# Side-chain replacements in a nanobody directed at a HigB family toxin

A histidine on a β-strand, with hydrophobic side chains nearby and charged ones around the rim, marks the site examined here. The target is a type II toxin-antitoxin system HigB family toxin from unclassified Caldilineaceae, possibly a single domain of it, and the binder is a nanobody. All structures and binding effects described below, however plausible, are computed rather than measured.

Target sequence: MDLINEPIIDRAKRKHADARDWLTNWCHEVRSSSWENPDAVRNLFPRASILPDNRVVFRVKGNRYRLIVHIDYRKGIVVAVFFGTHAEYDEFNAREA

Starting nanobody: DVQLVESGGGLVQAGGSLGLSCAASGTISSENFMGWYRQAPGKQREMVATSFNDGQTLYADSAKGRFTISRDNAKNTVYLQMNSLKPEDTAVYYCNYEVYRPFKGPEDYWGQGTQVTVSS

The predicted pose of the binder on its target:
């Protein structure tokens, strides 16, 4: 898959040192994978939440952080759209509602 | 809302070149693709080239090596340089603005389309 909006991941690594190794491995898995459907994602990341409209929520460092992506399976792209703590996730979600 | 203004279509001979531009105005997101799709008679609309805000680009196989997408984020404008044009490139070219949000599905906005005709 092609990883789009990588600067959001780079900022997350700088802000949250404890997530850096997980995010580095996640980026590697994305780039080395050819996900055809949501089941392929869950095969690698069993705790990922599959949401409507091809959104996926990854749990980072247990439940400490959330990474939200959009996946276009036809284009073979993953677009990173959010990284934050559980509290930041709740605040952002309320603001977008 | 987003409004798109396309320009640059027309008639060109095979082997020629043509440049397209598209300016977006209104409520502009920082997480979006801007680019072009095309639709030839009797065919489905297909992606030609698109660019994300971070400068990453996607090309259809039919466009690789011949077309170049670029964007100016300060003007919210995307450009498509089309070289070595073929009659098979004849289509209506649509500007697309696709916004991505964490808690909603993606939203698409489309221009009115501009005709590109490549004669032999």
């Amino acid at each position: 898959m092609d990883l789009i909006n990588e600067p959001i991941i780079d900022r997350a690594k700088r802000k949250h040192a404890d997530a850096r190794d997980w995010l580095t491995n996640w980026c590697h898995e994305v780039r080395s994978s050819s996900w055809e459907n949501p089941d392929a994602v869950r095969n690698l990341f069993p705790r990922a939440s599959i949401l409507p409209d091809n959104r996926v929520v990854f749990r980072v460092k247990g439940n400490r952080y959330r990474l939200i992506v959009h996946i276009d399976y036809r284009k073979g792209i993953v677009v990173a759209v959010f990284f934050g703590t559980h509290a930041e996730y709740d605040e952002f979600n309320a603001r977008e509602a | 809302d987003v409004q798109l203004v396309e320009s640059g279509g027309g008639l060109v001979q095979a082997g020629g070149s043509l440049g397209l531009s598209c300016a977006a105005s209104g409520t502009i997101s920082s997480e979006n693709f801007m680019g072009w799709y095309r639709q030839a008679p009797g065919k489905q609309r297909e992606m030609v080239a698109t660019s994300f805000n971070d400068g990453q680009t996607l090309y259809a196989d039919s466009a690789k090596g011949r077309f170049t997408i670029s964007r100016d984020n300060a003007k919210n404008t995307v450009y498509l340089q089309m070289n070595s044009l073929k009659p098979e490139d004849t289509a209506v070219y649509y500007c697309n603005y696709e916004v991505y949000r964490p808690f909603k599905g993606p939203e698409d906005y489309w221009g009115q389309g501009t005709q590109v005709t490549v004669s032999s």

Numbering is sequential along each chain. In the starting model, the nanobody's CDR3 lies across that histidine, H70, and reaches the target's C-terminal helix at Y89, F92, N93 and E96. CDR1 and CDR2 cover target I4, I77 and V79, while binder Y37 and E98 engage target K75. Each variant is built on the baseline, the best design so far.

## 1. L58A/P102G

L58A/P102G is expected to hurt binding severely. In the baseline, CDR2 residue L58 rests on target I77, while CDR3 residue P102 lies against target V81, F82 and F92 and hydrogen-bonds through its backbone to R55. The variant cannot be placed reliably. Both replacements remove nonpolar surface, and glycine may also loosen the loop.

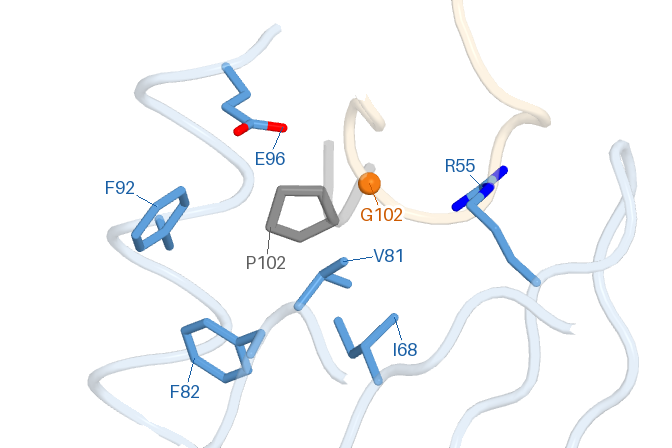
P102G laid onto the baseline pose near target R55, V81, F82 and F92, with the old side chain gray, the new one orange and target residues blue. These views use one predicted model apiece and draw its polar contacts as dashes; the description keeps to bonds found in a majority of the models.

## 2. F52N/L58V/F103Y

F52N/L58V/F103Y underperforms in silico by a wide margin. Binder F52 originally covers target I4, N5 and V79, and L58 meets I77. Binder F103 nestles among target I68, Y89, F92, N93 and E96, where an added hydroxyl might be hard to accommodate. No dependable pose emerges to separate that possibility from the CDR2 changes.

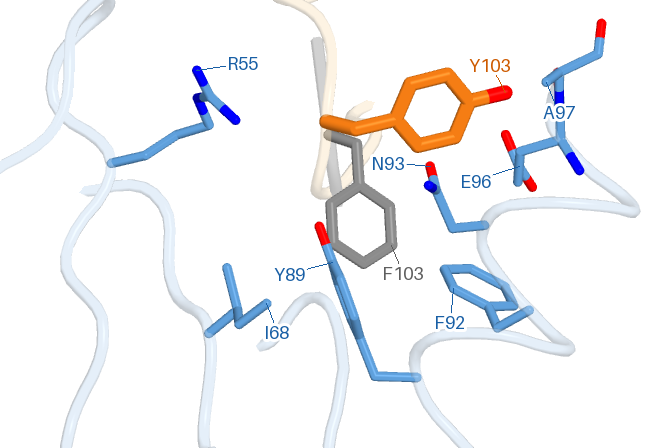
F103Y beside target I68, Y89, F92, N93 and E96.

## 3. F52L/Y100N/F103L/P106L

F52L/Y100N/F103L/P106L is predicted to be deleterious. It removes the binder's aromatic rings at 52 and 103, along with that of Y100, which lies on target H70 and V79. Binder P106 only grazes the target. The pose becomes uncertain, and the cumulative loss of packing is a plausible cause.

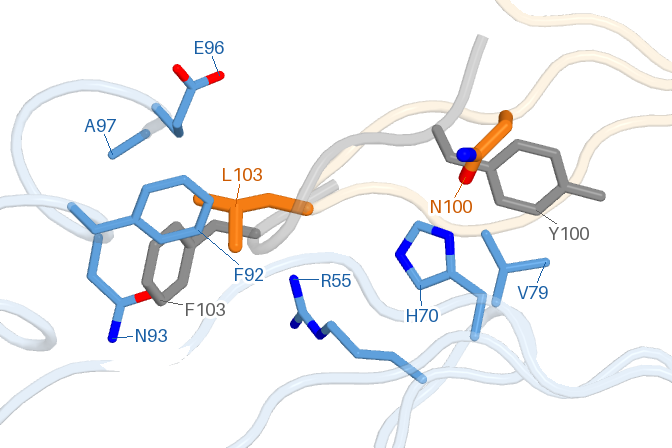
F103L and Y100N with target H70, V79, F92 and E96.

## 4. R101Q/P102N/G105N

R101Q/P102N/G105N is expected to reduce affinity sharply. In the baseline's CDR3, R101 and P102 form backbone hydrogen bonds to target H70 and R55, respectively, and G105 skims D53, R55 and H70. No credible complex is obtained. A small amide at 102 may be a poor partner for target V81 and F82.

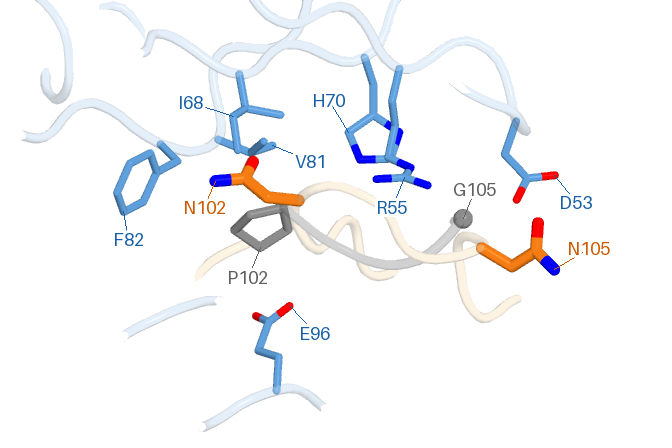
P102N and G105N laid onto the baseline pose near target D53, R55, H70, V81 and F82.

## 5. E31Y/P102D/F103G

For E31Y/P102D/F103G, the predicted effect is strongly deleterious, and the binding geometry is unresolved. CDR1 residue E31 has only a marginal contact with target N5 to lose. The CDR3 changes look costlier: glycine vacates the space F103 fills, and aspartate puts negative charge near hydrophobic target residues and the acidic E96.

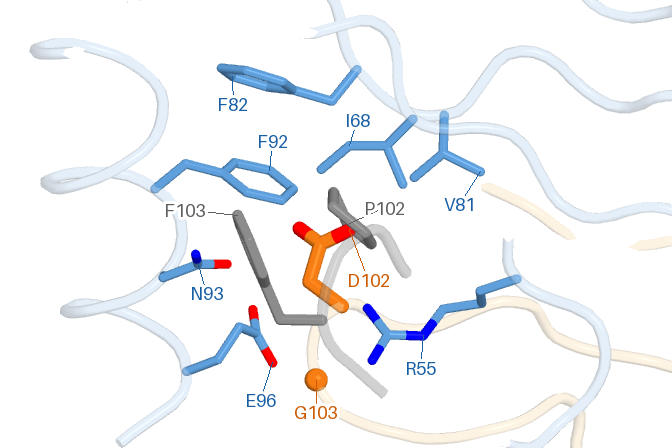
P102D and F103G near target I68, V81, F82, F92 and E96.

## 6. F33D/R101Y/P106V

F33D/R101Y/P106V underperforms badly in silico. CDR1 residue F33 sits on target I4, I77 and V79, a nonpolar patch where burying a carboxylate should be costly. The variant also alters CDR3 beside target H70 and has no trustworthy pose, so the aspartate is only one suspect.

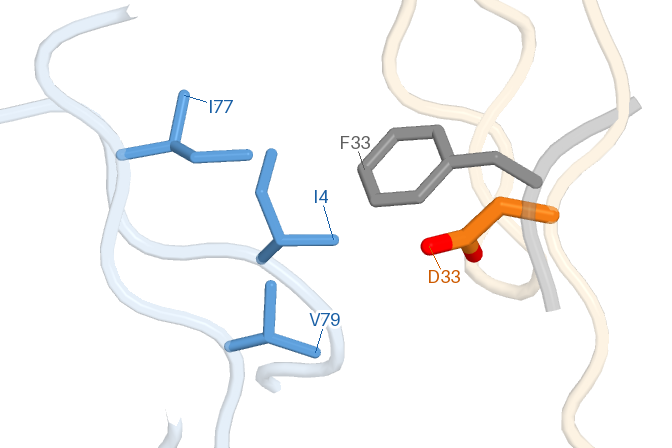
F33D laid onto the baseline pose by target I4, I77 and V79.

## 7. F52D/R101H

F52D/R101H is expected to hurt considerably, and the model settles on no clear placement. Aspartate replaces the binder ring that covers target I4 and V79, plausibly a poor chemical match. Binder R101 holds target H70 through its backbone, which histidine could also do, so any cost there may be indirect.

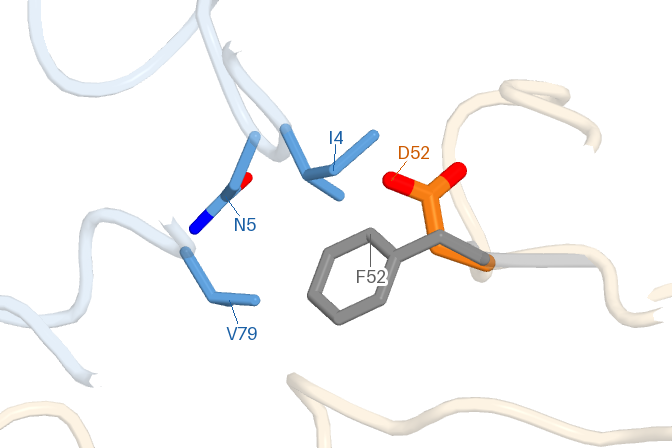
F52D laid onto the baseline pose by target I4, N5 and V79.

## 8. L58M/F103Y

A large reduction in affinity is expected for L58M/F103Y, which lacks a reliable pose. Methionine preserves the hydrophobic character of the binder position facing target I77. Suspicion therefore falls on the tyrosine, shared with variant 2, whose hydroxyl may crowd the space between target I68 and the helix.

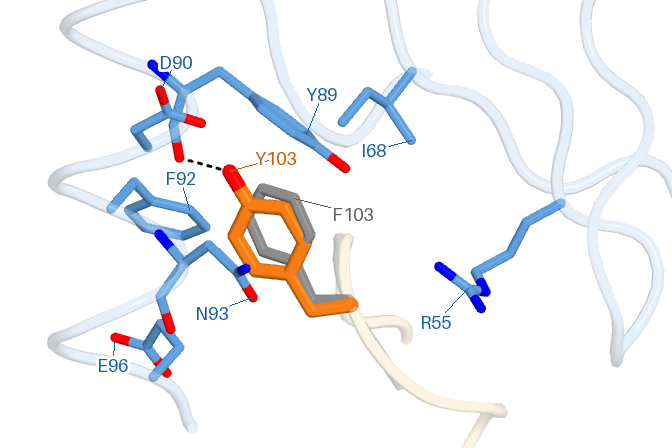
F103Y among target R55, I68, Y89, F92 and E96.

## 9. E31I/F33Q/R101S/P102V

E31I/F33Q/R101S/P102V is predicted to be highly deleterious. In the binder, glutamine brings a polar group to the position covering target I4, I77 and V79, while serine and valine alter the segment that bonds to target H70 and R55. With no convincing pose, these effects cannot be untangled from that of I31.

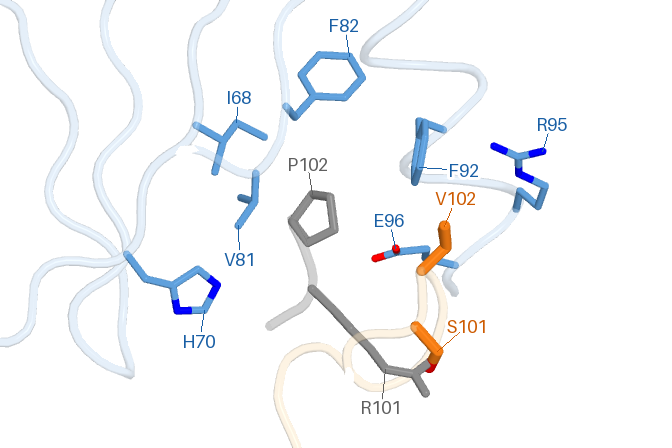
P102V and R101S laid onto the baseline pose near target H70, V81, F82 and F92.

## 10. L58N/Y100H/R101K

L58N/Y100H/R101K falls far short of the baseline in silico and cannot be positioned with confidence. Lysine conserves the charge of binder R101. However, asparagine opposite target I77 and histidine opposite H70 and V79 both offer less nonpolar surface than the residues they replace, which may explain the result.

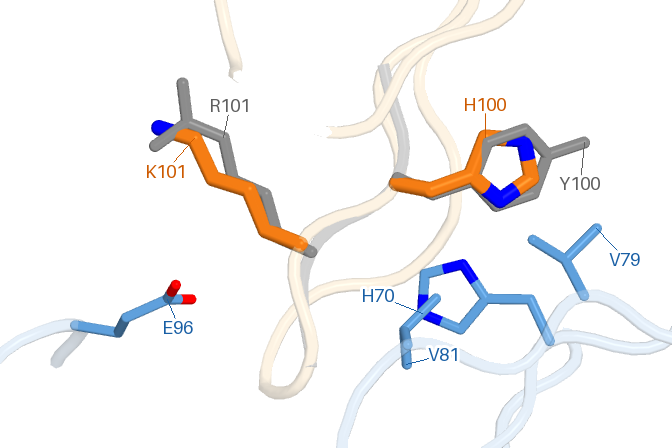
Y100H and R101K near target H70, V79 and V81.

## 11. E31I/F33I/G105P/P106K

E31I/F33I/G105P/P106K is expected to enhance affinity and becomes the baseline. Binder I31 now packs against target V81, whereas the glutamate merely brushed N5, and P105 settles on target D53. Binder I33 makes less contact than the phenylalanine did, and K106 only grazes target H70 and D72.

Elsewhere in the binder, F52 shifts from target N5 toward I77, L58 lets go of I77, D54 moves from P7 toward N5, and K104 reaches E96. New hydrophobic packing and a stiffer CDR3 may both contribute. I31 also occurs in variant 9, so it does not guarantee a gain.

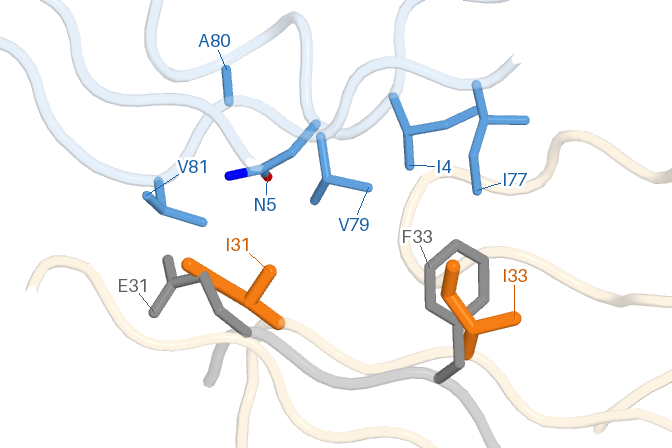
E31I and F33I with target I4, N5, I77, V79 and V81.

## 12. L58M/F103L

L58M/F103L is predicted to be neutral, and the baseline stands. Binder M58 makes only glancing contacts, much like the leucine. Binder L103 keeps target F92, N93 and E96 but loses I68 and Y89, and its backbone hydrogen bond moves from E96 to R55. Binder K104 also leaves E96. An aromatic ring at 103 thus appears dispensable in this background.

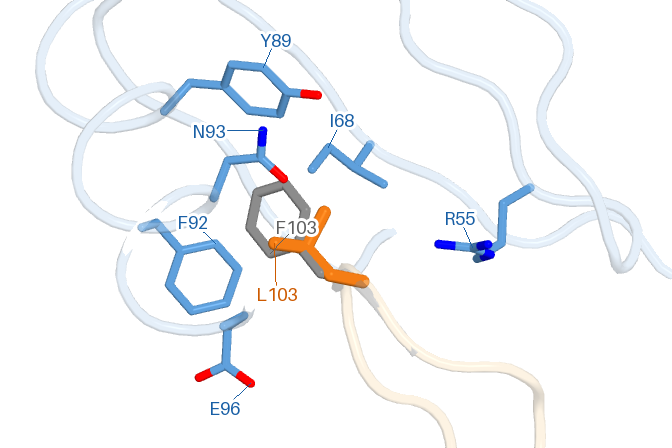
F103L near target R55, I68, Y89, F92 and E96.

## 13. N53K/K104P

N53K/K104P is expected to hurt markedly. In CDR2, N53 hydrogen-bonds to target N5, whereas lysine finds no stable partner, and neighboring D54 stops packing on N5. In CDR3, proline gives up the contact of K104 with target E96, and F103 loses both its packing on I68 and its backbone bond to E96. A backbone bond from binder P102 to target R55 apparently does not compensate.

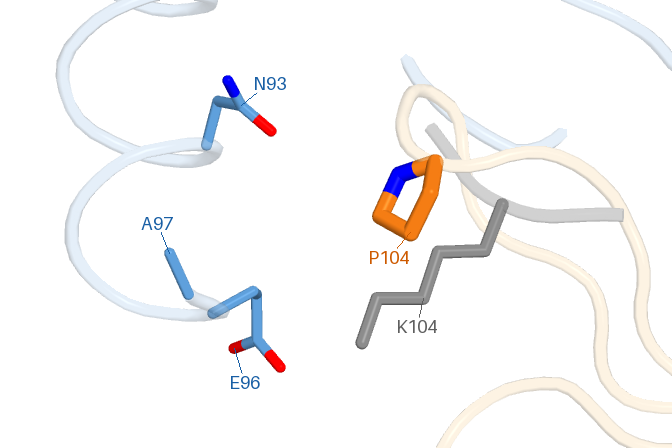
K104P near target N93, E96 and A97.

## 14. F52S/L58M

F52S/L58M outperforms the baseline in silico and is carried forward. Binder S52 keeps contact with target I4 but relinquishes I77, which M58 now packs against. Binder I31 gains target N5, while K104 leaves E96. Because M58 scarcely reaches I77 in variant 12, removing the bulky ring may give it room. Position 52 evidently accepts a small, uncharged side chain in this setting.

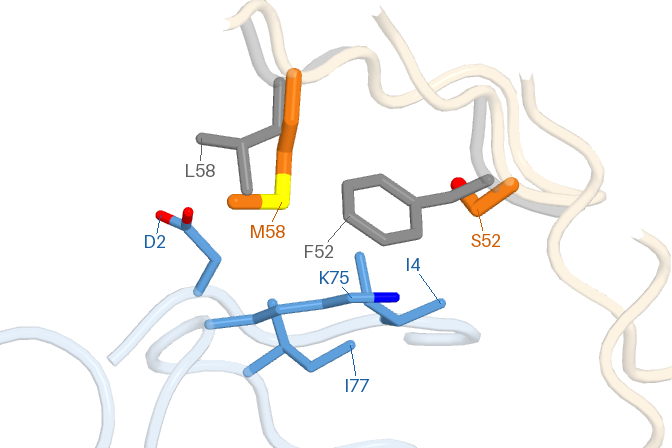
F52S and L58M with target D2, I4, K75 and I77.

## 15. I31Y/R101Q/F103W/P105S

I31Y/R101Q/F103W/P105S is predicted to be strongly deleterious. Binder Y31 trades target V81 for I4 and V79, Q101 keeps the backbone bond to H70, W103 meets the same residues as phenylalanine, and S105 adds a hydrogen bond to D53. Binder K106 gains a salt bridge with target D72, and Q56 replaces D54 as partner of the target N5 backbone. These contacts do not explain so large a drop.

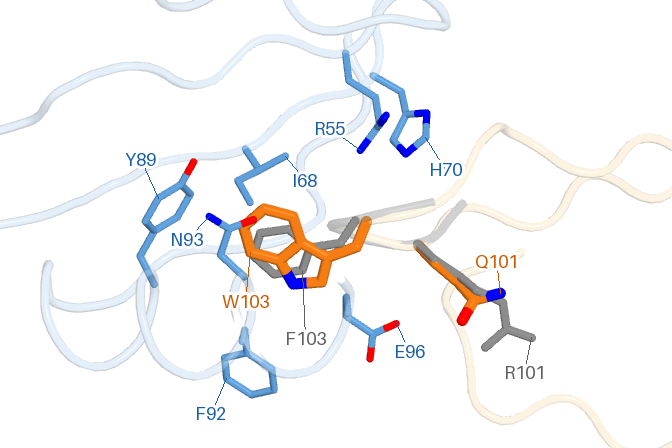
F103W and R101Q near target I68, H70, Y89, F92 and E96.

## 16. D54E/Y100L

D54E/Y100L is expected to reduce affinity substantially. Binder D54 packs on target I4 and N5 and hydrogen-bonds to the N5 backbone. The longer glutamate loses that bond and shifts toward P7, suggesting that reach matters as well as charge. Binder L100 still meets target H70 and V79, though perhaps less snugly than a flat ring.

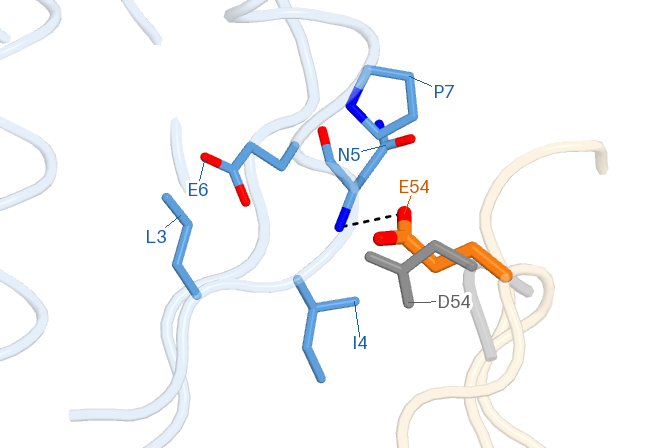
D54E beside target I4, N5 and P7.

## 17. Q56K/P102R/K104R

Q56K/P102R/K104R is expected to help and becomes the baseline. In CDR2, K56 preserves the glutamine's packing on target I4 and hydrogen bond to the L3 backbone, and adds a salt bridge with E6. In CDR3, R102 gives up target F92 but keeps V81 and F82 while pairing with E96. Binder R104 hydrogen-bonds to the E96 backbone, where lysine made little contact.

Binder F103 gains target F82 and a backbone bond to R55, although binder E98 now approaches the like-charged target D72. Long basic side chains plausibly suit this site because their stems cover nonpolar surface while their tips reach acidic residues, a combination the earlier replacements at 102 lack.

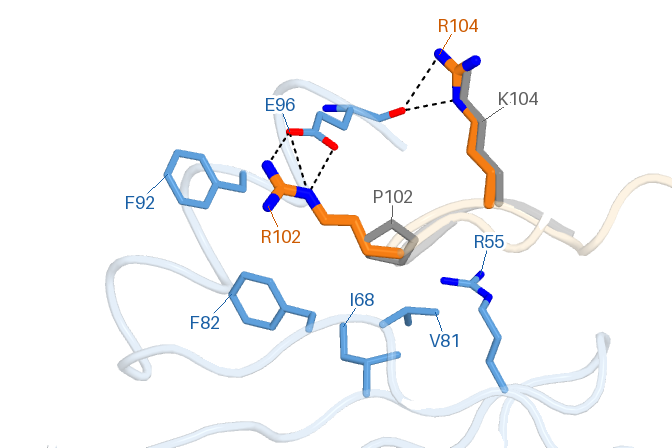
P102R and K104R with target R55, V81, F82, F92 and E96.

## 18. Y100W/R104I/K106S

Y100W/R104I/K106S underperforms heavily in silico, with no well-defined pose. Tryptophan may be too bulky for the place binder Y100 occupies on target H70 and V79. Isoleucine lacks the side-chain donors with which R104 can reach the target E96 backbone, and serine removes a positive charge near target D72.

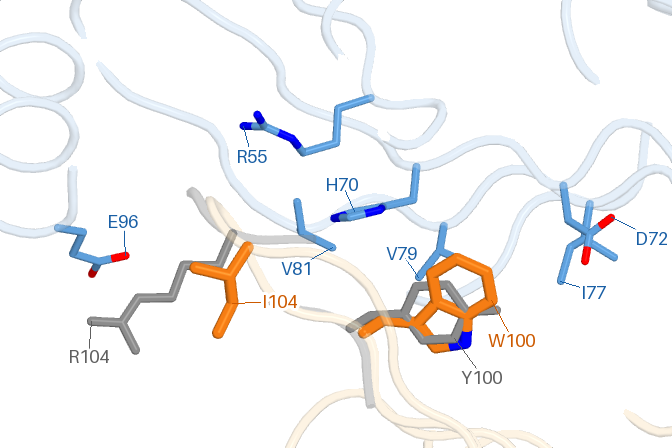
Y100W and R104I near target H70, V79 and E96.

## Final design and preferences of the target

Variant 17 is the best design overall, with a confidently modelled interface and a large predicted advantage over the start. It carries E31I/F33I/F52S/Q56K/L58M/P102R/K104R/G105P/P106K.

Final nanobody: DVQLVESGGGLVQAGGSLGLSCAASGTISSINIMGWYRQAPGKQREMVATSSNDGKTMYADSAKGRFTISRDNAKNTVYLQMNSLKPEDTAVYYCNYEVYRRFRPKEDYWGQGTQVTVSS

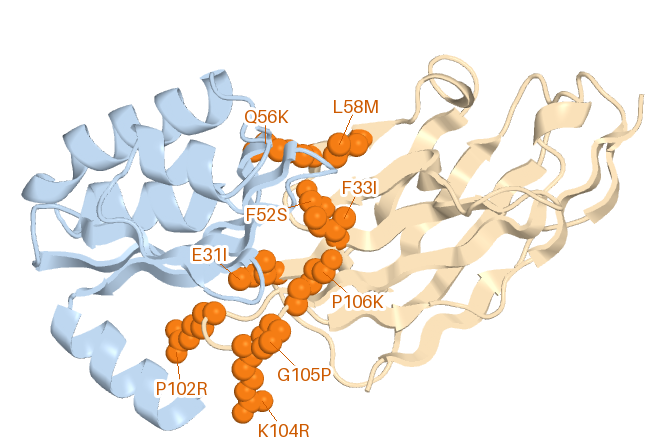
The final complex, with the target pale blue, the binder pale orange and side chains that differ from the start shown as orange spheres.

No replacement is tested alone, so preferences at individual positions are inferences. The predictions favor a CDR3 with Y100 on target H70 and V79, the R101 backbone bonded to H70, and F103 between target I68 and the C-terminal helix. Leucine is tolerated at 103 in one background. They also favor hydrophobic binder residues at 31 and 58, facing target V81 and I77, with a small serine at 52 accompanying M58.

Around this core, the predictions favor long basic side chains: binder K56 toward target E6, and R102 and R104 toward E96. Binder N53 and the short carboxylate of D54 appear suited to target N5, and Y37 and E98 remain paired with target K75.

The predictions disfavor variants that put aspartate at binder positions 33, 52 or 102, polar glutamine at 33, a ring larger than phenylalanine at 103, or proline or isoleucine at 104. Every variant that replaces Y100 or R101 also underperforms in silico, so both are best retained.